The target is segregation and condensation protein B from Chloroflexota, or possibly one domain of it.

Target sequence: MSDLALPLHAQIEALLFVAPEPVSVRQLSQALAQPQREVEQALQELAEELRARGLRLQHHRGRWQLTTAPELAPLVERFLGLEATSRLSRAALETLAIIAYRQPISRPQVDALRGVNSDGVIRSLLSKGLIEEVGRAEGPGRPILYGTTAAFLQAFGLASLDELPPLELPEGNGTEPDALLKE

Starting binder, a 73-residue minibinder: DRRRAFRERFADHMSPEARRLLDELFGDSDTVEISALAVVGAELRRANREYSYLLDQFLPDATLEALRRAARR

Here is the predicted structure of the unmutated complex.
């Protein structure tokens, strides 16, 4: 259409706005009749265009969506009347951290790392939508495997799981000149 | 300890509002606000992507060490 005078990233923005679910690069490529590489480049441009605005671009498990800026979370909560459960216990935070760094992970594996039963906190995290079932482990009982969600990304101000920094390793910080001299 | 060192490293890179929310997150309450996590997390992400993230500051030392050992496997 002649209205396609707008740049590709603006066309993507419109599609993300109306989409009822997060969308893949393939879906965008097909809808826009553009190669996937061009769509990926335009998604990066859209992310930059949104940097100073009230919306952000989120990527989760190969799908993209618009979200509100995490900096505005208290404002959005007040505007919406605190519809979602707004607090986490310290135990739930601990468990969420373990899942974020070790996903996919089972409850027995979480319990082993924590030294206590995590059934209640895992149910709480599930009900808040911060974790989800992502599969089942091999072996006896085939326990459920958990992973973090798009809501987790929003709750921690992340645009994608790739932005979660790796755990700090002592060797990483201690491999400065002395370690190099040993090799 | 880790939280004190974390504050010293990052407080100057955060807005006054984010600093206040960080103090609340590290306070004595049995629960934390999810929206406070989002604000502080977003500001930390802008400030330093190479440092340990906010999330690991809520792990006991023994749990963090166990998690690090498991991650190498």
């Amino acid at each position: 259409m002649s209205d396609l005078a707008l740049p590709l990233h603006a066309q993507i923005e419109a599609l993300l706005f109306v989409a009822p679910e997060p969308v893949s690069v393939r879906q965008l490529s097909q809808a826009l009749a553009q190669p996937q590489r061009e769509v990926e480049q335009a998604l990066q441009e859209l992310a930059e265009e949104l940097r100073a605005r009230g919306l952000r671009l989120q990527h989760h498990r190969g799908r993209w969506q618009l979200t509100t800026a995490p900096e505005l979370a208290p404002l959005v909560e007040r505007f919406l009347g605190l519809e979602a459960t707004s607090r986490l216990s310290r135990a739930a935070l601990e468990t969420l951290a373990i899942i974020a760094y070790r996903q996919p992970i089972s409850r027995p594996q979480v319990d082993a790392l924590r030294g206590v039963n995590s059934d209640g906190v895992i149910r709480s995290l599930l009900s808040k939508g911060l974790i989800e079932e992502v599969g089942r482990a091999e072996g006896p009982g085939r326990p459920i495997l958990y992973g973090t969600t798009a809501a987790f990304l929003q709750a921690f101000g992340l645009a994608s799981l790739d932005e979660l920094p790796p755990l700090e390793l002592p060797e990483g910080n201690g491999t400065e000149p002395d370690a190099l001299l040993k090799e | 300890d880790r939280r004190r060192a974390f504050r010293e490293r990052f407080a100057d890179h955060m807005s006054p509002e984010a600093r206040r929310l960080l103090d609340e997150l590290f306070g004595d309450s049995d629960t934390v606000e999810i929206s406070a996590l989002a604000v502080v997390g977003a500001e930390l992400r802008r400030a330093n992507r190479e440092y340990s993230y906010l999330l690991d500051q809520f792990l006991p030392d023994a749990t963090l060490e166990a998690l690090r050992r498991a991650a190498r496997r």

The site comprised a target strand and its flanks (S86 to R90), helical surfaces including L93 to R102 and F152 to F156, and the stretch from E163 onward. Every structure and binding verdict here came from computation, not measurement. Each mutant was built on the best design so far, the incumbent, and compared with it.

## Mutant 1: A42R and Y53M

A42R with Y53M gave a large predicted loss. In the binder's third helix, R42 formed a salt bridge with target E71 but approached the positive target R56, while the neighboring A38 lost its backbone hydrogen bond to target A155. Loop residue 53 stopped touching target P165. Crowding, repulsion or lost packing could each have contributed.

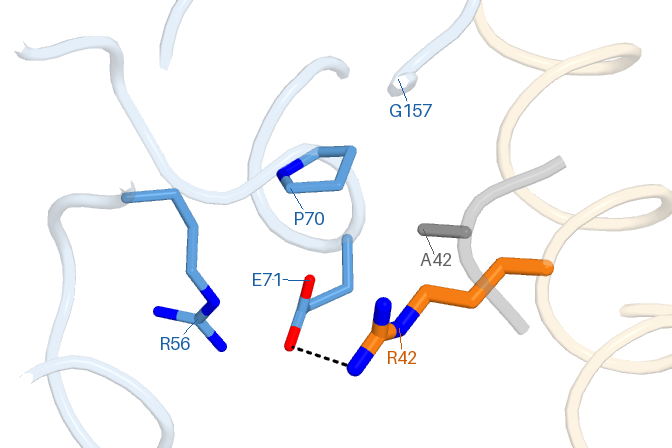
A42R near target R56, P70 and E71, with the old side chain gray, the new one orange and target residues blue. The close-ups each come from a single predicted structure, whose polar contacts are dashed; the discussion ignores those that don't recur across predictions.

## Mutant 2: L25I and A66R

Predicted affinity increased with L25I and A66R, making this the incumbent. Position 25 kept its backbone hydrogen bond to target R90. In the binder's fifth helix, alanine had only grazed target L113, whereas arginine packed against it and hydrogen-bonded to its backbone. That reach plausibly helped, although neither change was tested alone.

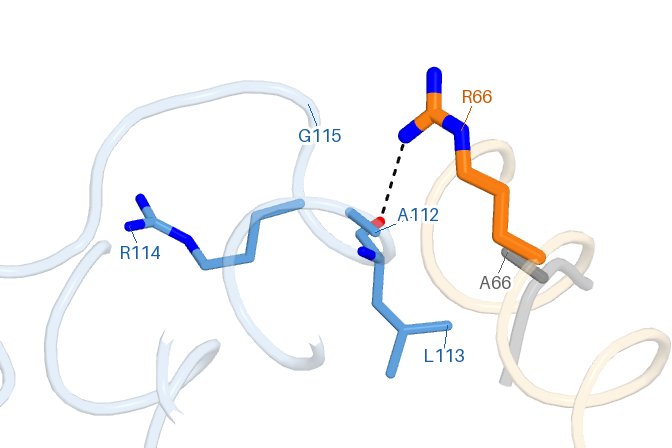
A66R beside target A112 to G115.

## Mutant 3: F58Y and A71S

F58Y plus A71S was predicted to bind far worse. Tyrosine still packed on target L93, while serine lost alanine's faint contact with target R102. Adding hydroxyls to nonpolar surroundings can be costly, but the contacts did not account for so large a drop.

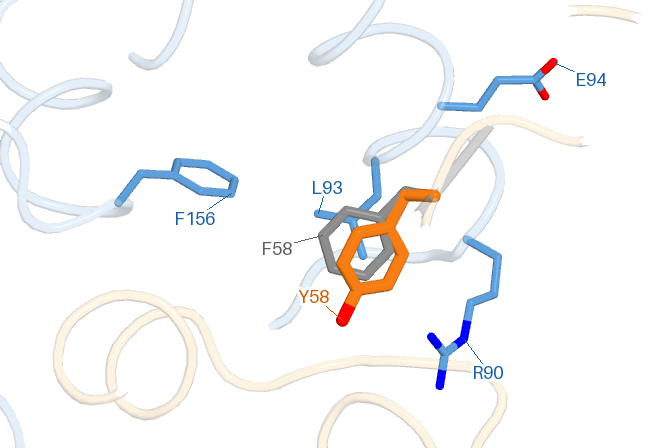
F58Y with target R90, L93, E94 and F156.

## Mutant 4: D56L and R68L

D56L and R68L together outperformed the incumbent in silico and were carried forward. In the binder's fourth helix, L56 retained contact with target Y101 and added L180. Binder L68 exchanged arginine's contacts with target L167 to L169 for packing on P177 and L181. The two leucines probably offered the target's hydrophobic C-terminal segment a better resting place than charged side chains had.

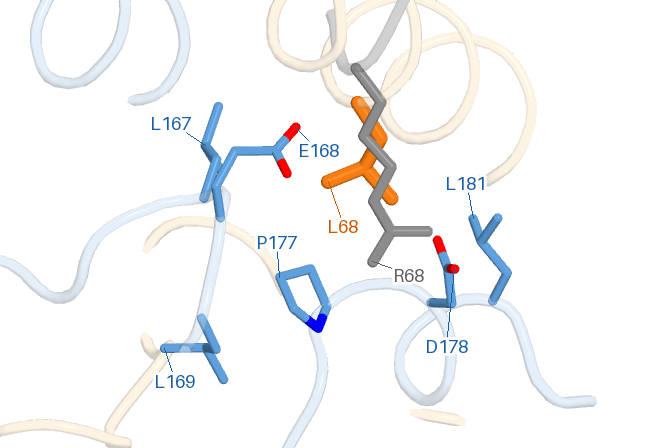
R68L among target L167, E168, L169, P177, D178 and L181.

## Mutant 5: I25Y

On its own, I25Y caused a steep predicted loss. The backbone hydrogen bond to target R90 survived, but binder L37 lost contact with target L93. The bulky ring may have disturbed nearby packing from its place in the second helix.

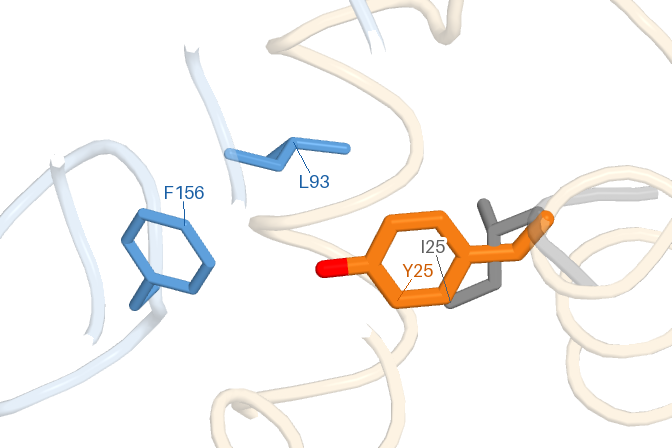
I25Y with target L93 and F156.

## Mutant 6: V32E

V32E was computed to be highly unfavorable. Valine, in the binder's strand, had paired backbone to backbone with target L88 and packed on L93. With glutamate, the complex could not be modelled reliably, so its contacts were unknown. Burying a charge against leucine was a likely cause.

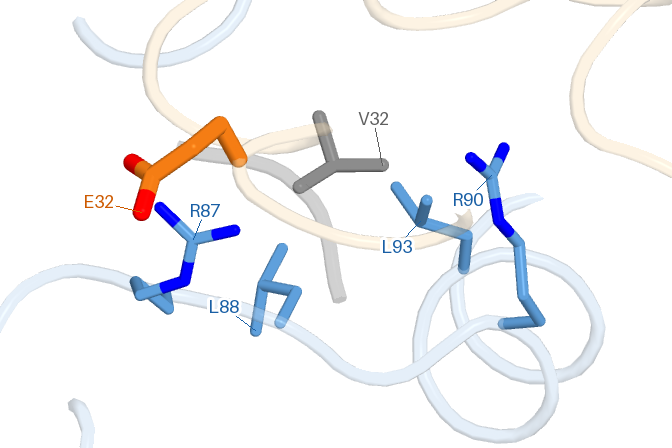
V32E laid onto the earlier design's pose, near target R87, L88, R90 and L93.

## Mutant 7: F58T and R66S

With F58T and R66S, predicted affinity decreased. Both new residues kept their target partners, L93 and L113 respectively, but serine lacked arginine's hydrogen bond to the L113 backbone. That missing bond or threonine's smaller nonpolar surface might explain the result.

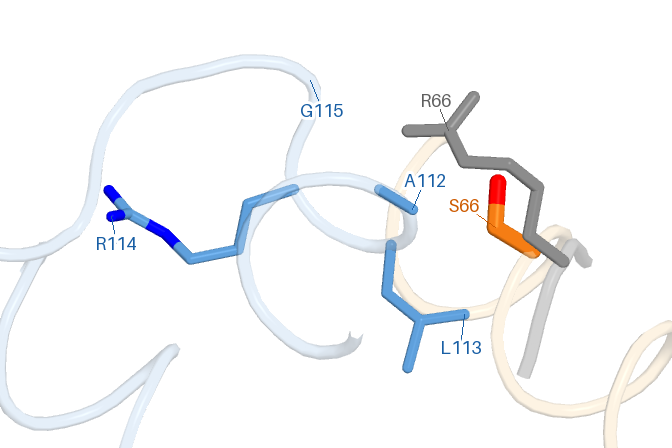
R66S beside target A112 to G115.

## Mutant 8: R73Q

R73Q brought a predicted gain and became the incumbent. Neither side chain at the binder's C-terminus touched the target consistently. Elsewhere, binder R46 gained packing on target E71, and binder E33 neared the like-charged target E77. These shifts offered no clear explanation.

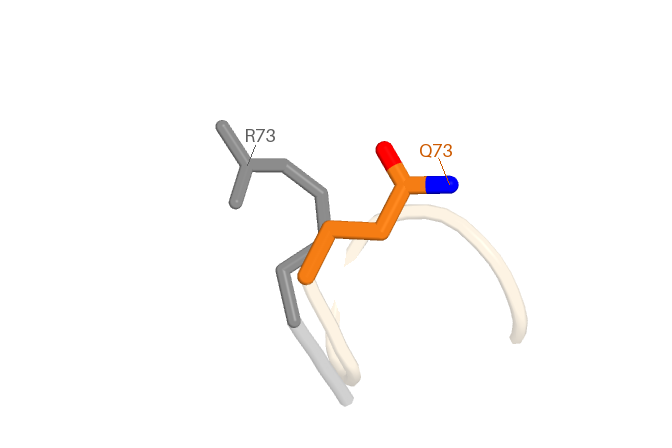
R73Q, with no target residue close enough to draw.

## Mutant 9: L37M and L64K

The L37M and L64K mutant underperformed in silico. Methionine preserved packing on target L93 and F156. Lysine gained a salt bridge to target E176 and contact with L167, but gave up L180 and L181, suggesting that the bridge was poor compensation for leucine packing.

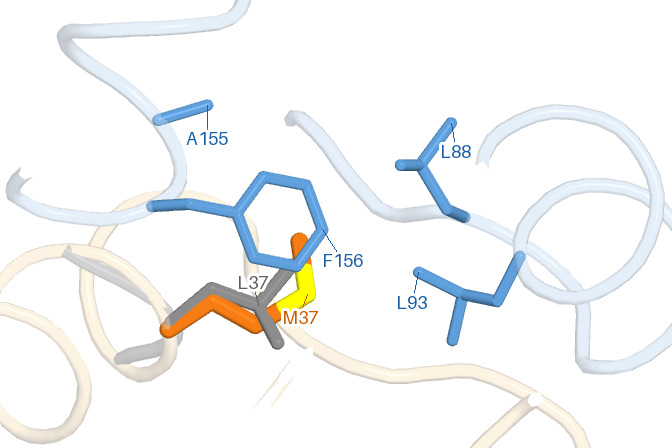
L37M with target L88, L93, A155 and F156.

## Mutant 10: L55F

L55F alone was predicted to bind worse. Leucine in the fourth helix had packed on target A97, F152 and F156. Phenylalanine added Y101 and L164, yet binder L37 lost target L93 and binder R2 lost target L180. The ring may have been too large to sit there without displacing other contacts.

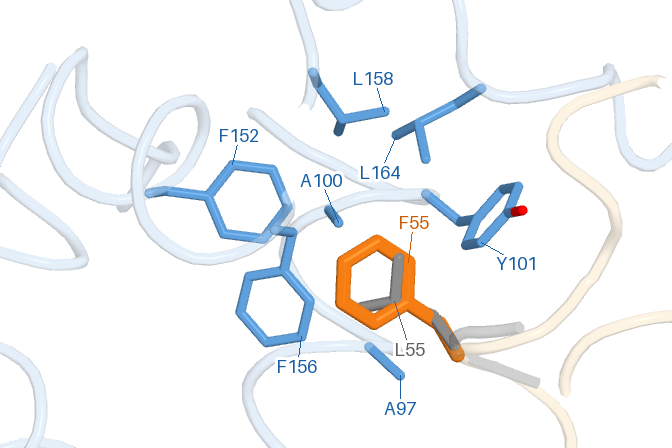
L55F amid target A97, Y101, F152, F156 and L164.

## Mutant 11: L37F and R72F

Combining L37F and R72F sharply decreased predicted affinity. Binder F37 kept target L93 and F156, but adjacent A38 lost packing on target A155. Binder F72 traded a salt bridge with target D178 for packing on L167 to L169. Crowding at 37 and the broken bridge were both plausible causes.

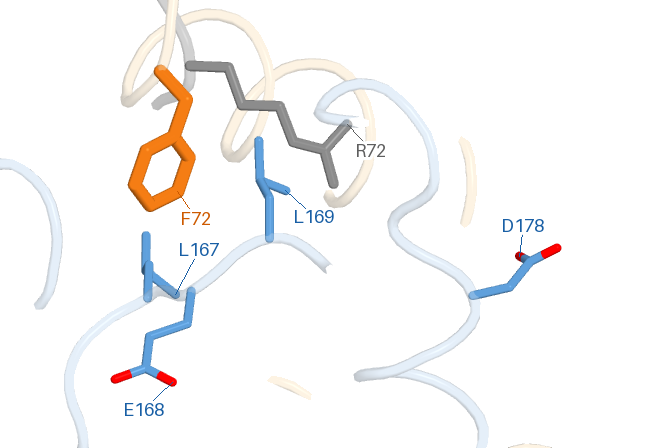
R72F near target L167, E168, L169 and D178.

## Mutant 12: E24L and F58V

E24L with F58V was computed to be unfavorable. Position 24 gained a backbone hydrogen bond to target R90, and valine still touched target L93. Every replacement of binder F58 had accompanied a predicted loss, hinting that phenylalanine fitted best, though each came with a second change.

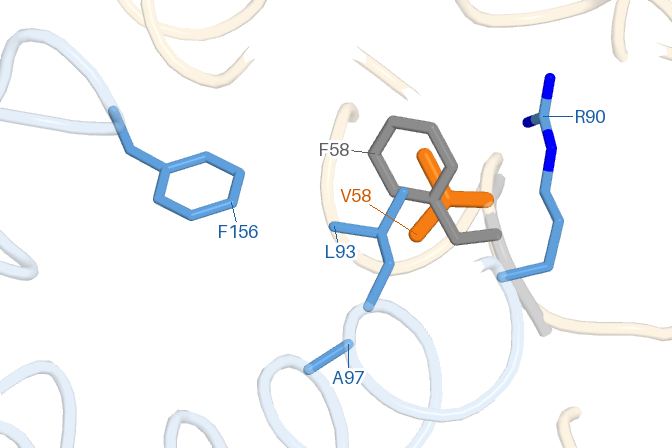
F58V with target R90, L93, A97 and F156.

## Mutant 13: R9V and E50Q

A predicted loss followed R9V and E50Q. Arginine in the binder's first helix had packed on and hydrogen-bonded to target T175, while valine merely brushed L181. Loop residue 50 also lost its marginal T175 contact. A looser hold on this target segment may have been responsible.

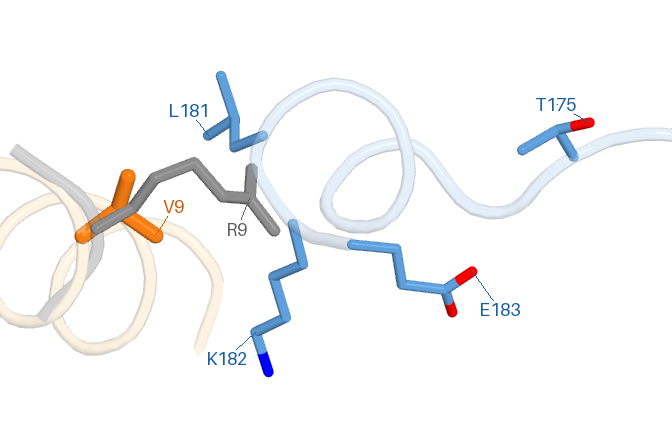
R9V near target T175 and L181 to E183.

## Mutant 14: S29E and R45E

S29E and R45E were predicted to bind much worse. Loop residue 29 kept its backbone hydrogen bond to target R90, but reversing the charge at 45 removed the salt bridge to target E163, and the binder shifted position. Repulsion between the two glutamates at binder 45 and target 163 was a reasonable suspect.

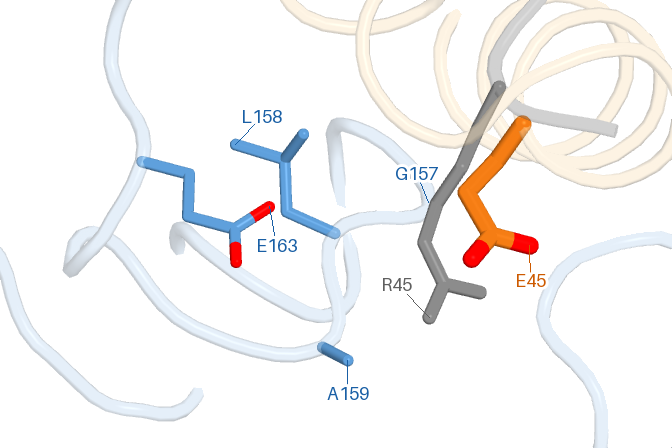
R45E with target G157 to A159 and E163.

## Mutant 15: R2Q and R66K

R2Q plus R66K underperformed badly in silico. Glutamine lost packing on target L180. Lysine still lay against target L113 but, like serine, made no hydrogen bond to its backbone. Positive charge alone seemed insufficient at 66, although R2Q could have shared the blame.

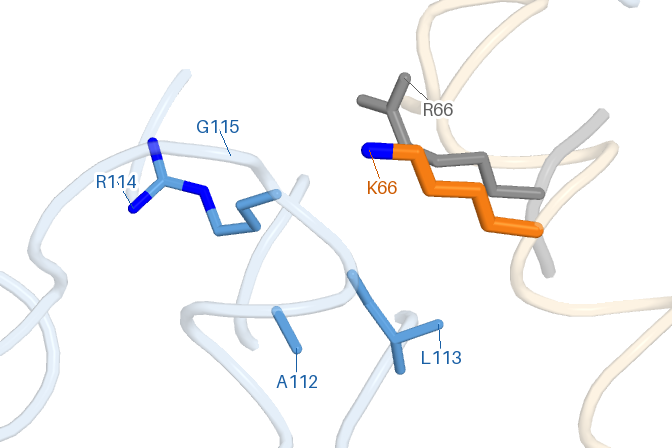
R66K beside target A112 to G115.

## The overall best

Mutant 8 remained the incumbent. It carried L25I, D56L, A66R, R68L and R73Q, had a confidently modelled interface, and was predicted to bind far better than the start.

Final sequence: DRRRAFRERFADHMSPEARRLLDEIFGDSDTVEISALAVVGAELRRANREYSYLLLQFLPDATLERLLRAARQ

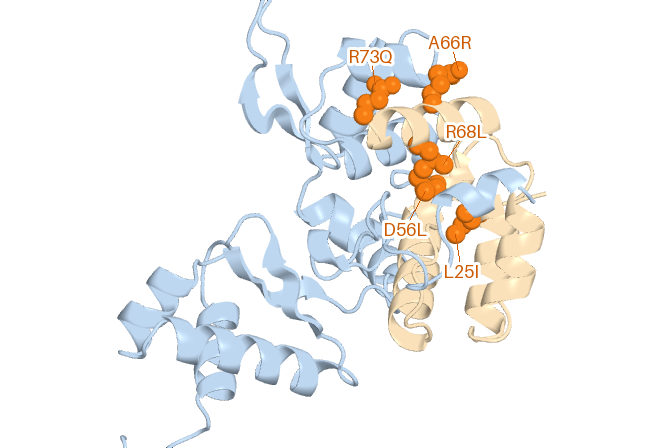
The final complex, with the target pale blue, the binder pale orange and side chains that differ from the start as orange spheres.

## What this target wants

The predictions favored a binder strand and flanking residues, positions 30 to 34, paired with the target backbone from S86 to R90, with nonpolar valine at 32. Against the target's hydrophobic helices, they favored leucine at 37 and 55 and phenylalanine at 58. Leucines at 56, 64 and 68 suited target L180 and L181.

Around that core, the favored design placed binder arginines at 45 and 72 for salt bridges to target E163 and D178, and at 9 and 66 for hydrogen bonds to target T175 and the L113 backbone.

Single changes argued most directly against glutamate at 32 and aromatic bulk at 25 or 55. Paired changes cautioned, less conclusively, against enlarging A42, putting a charge at 64 or replacing those arginines. Extra contacts alone did not ensure a predicted gain.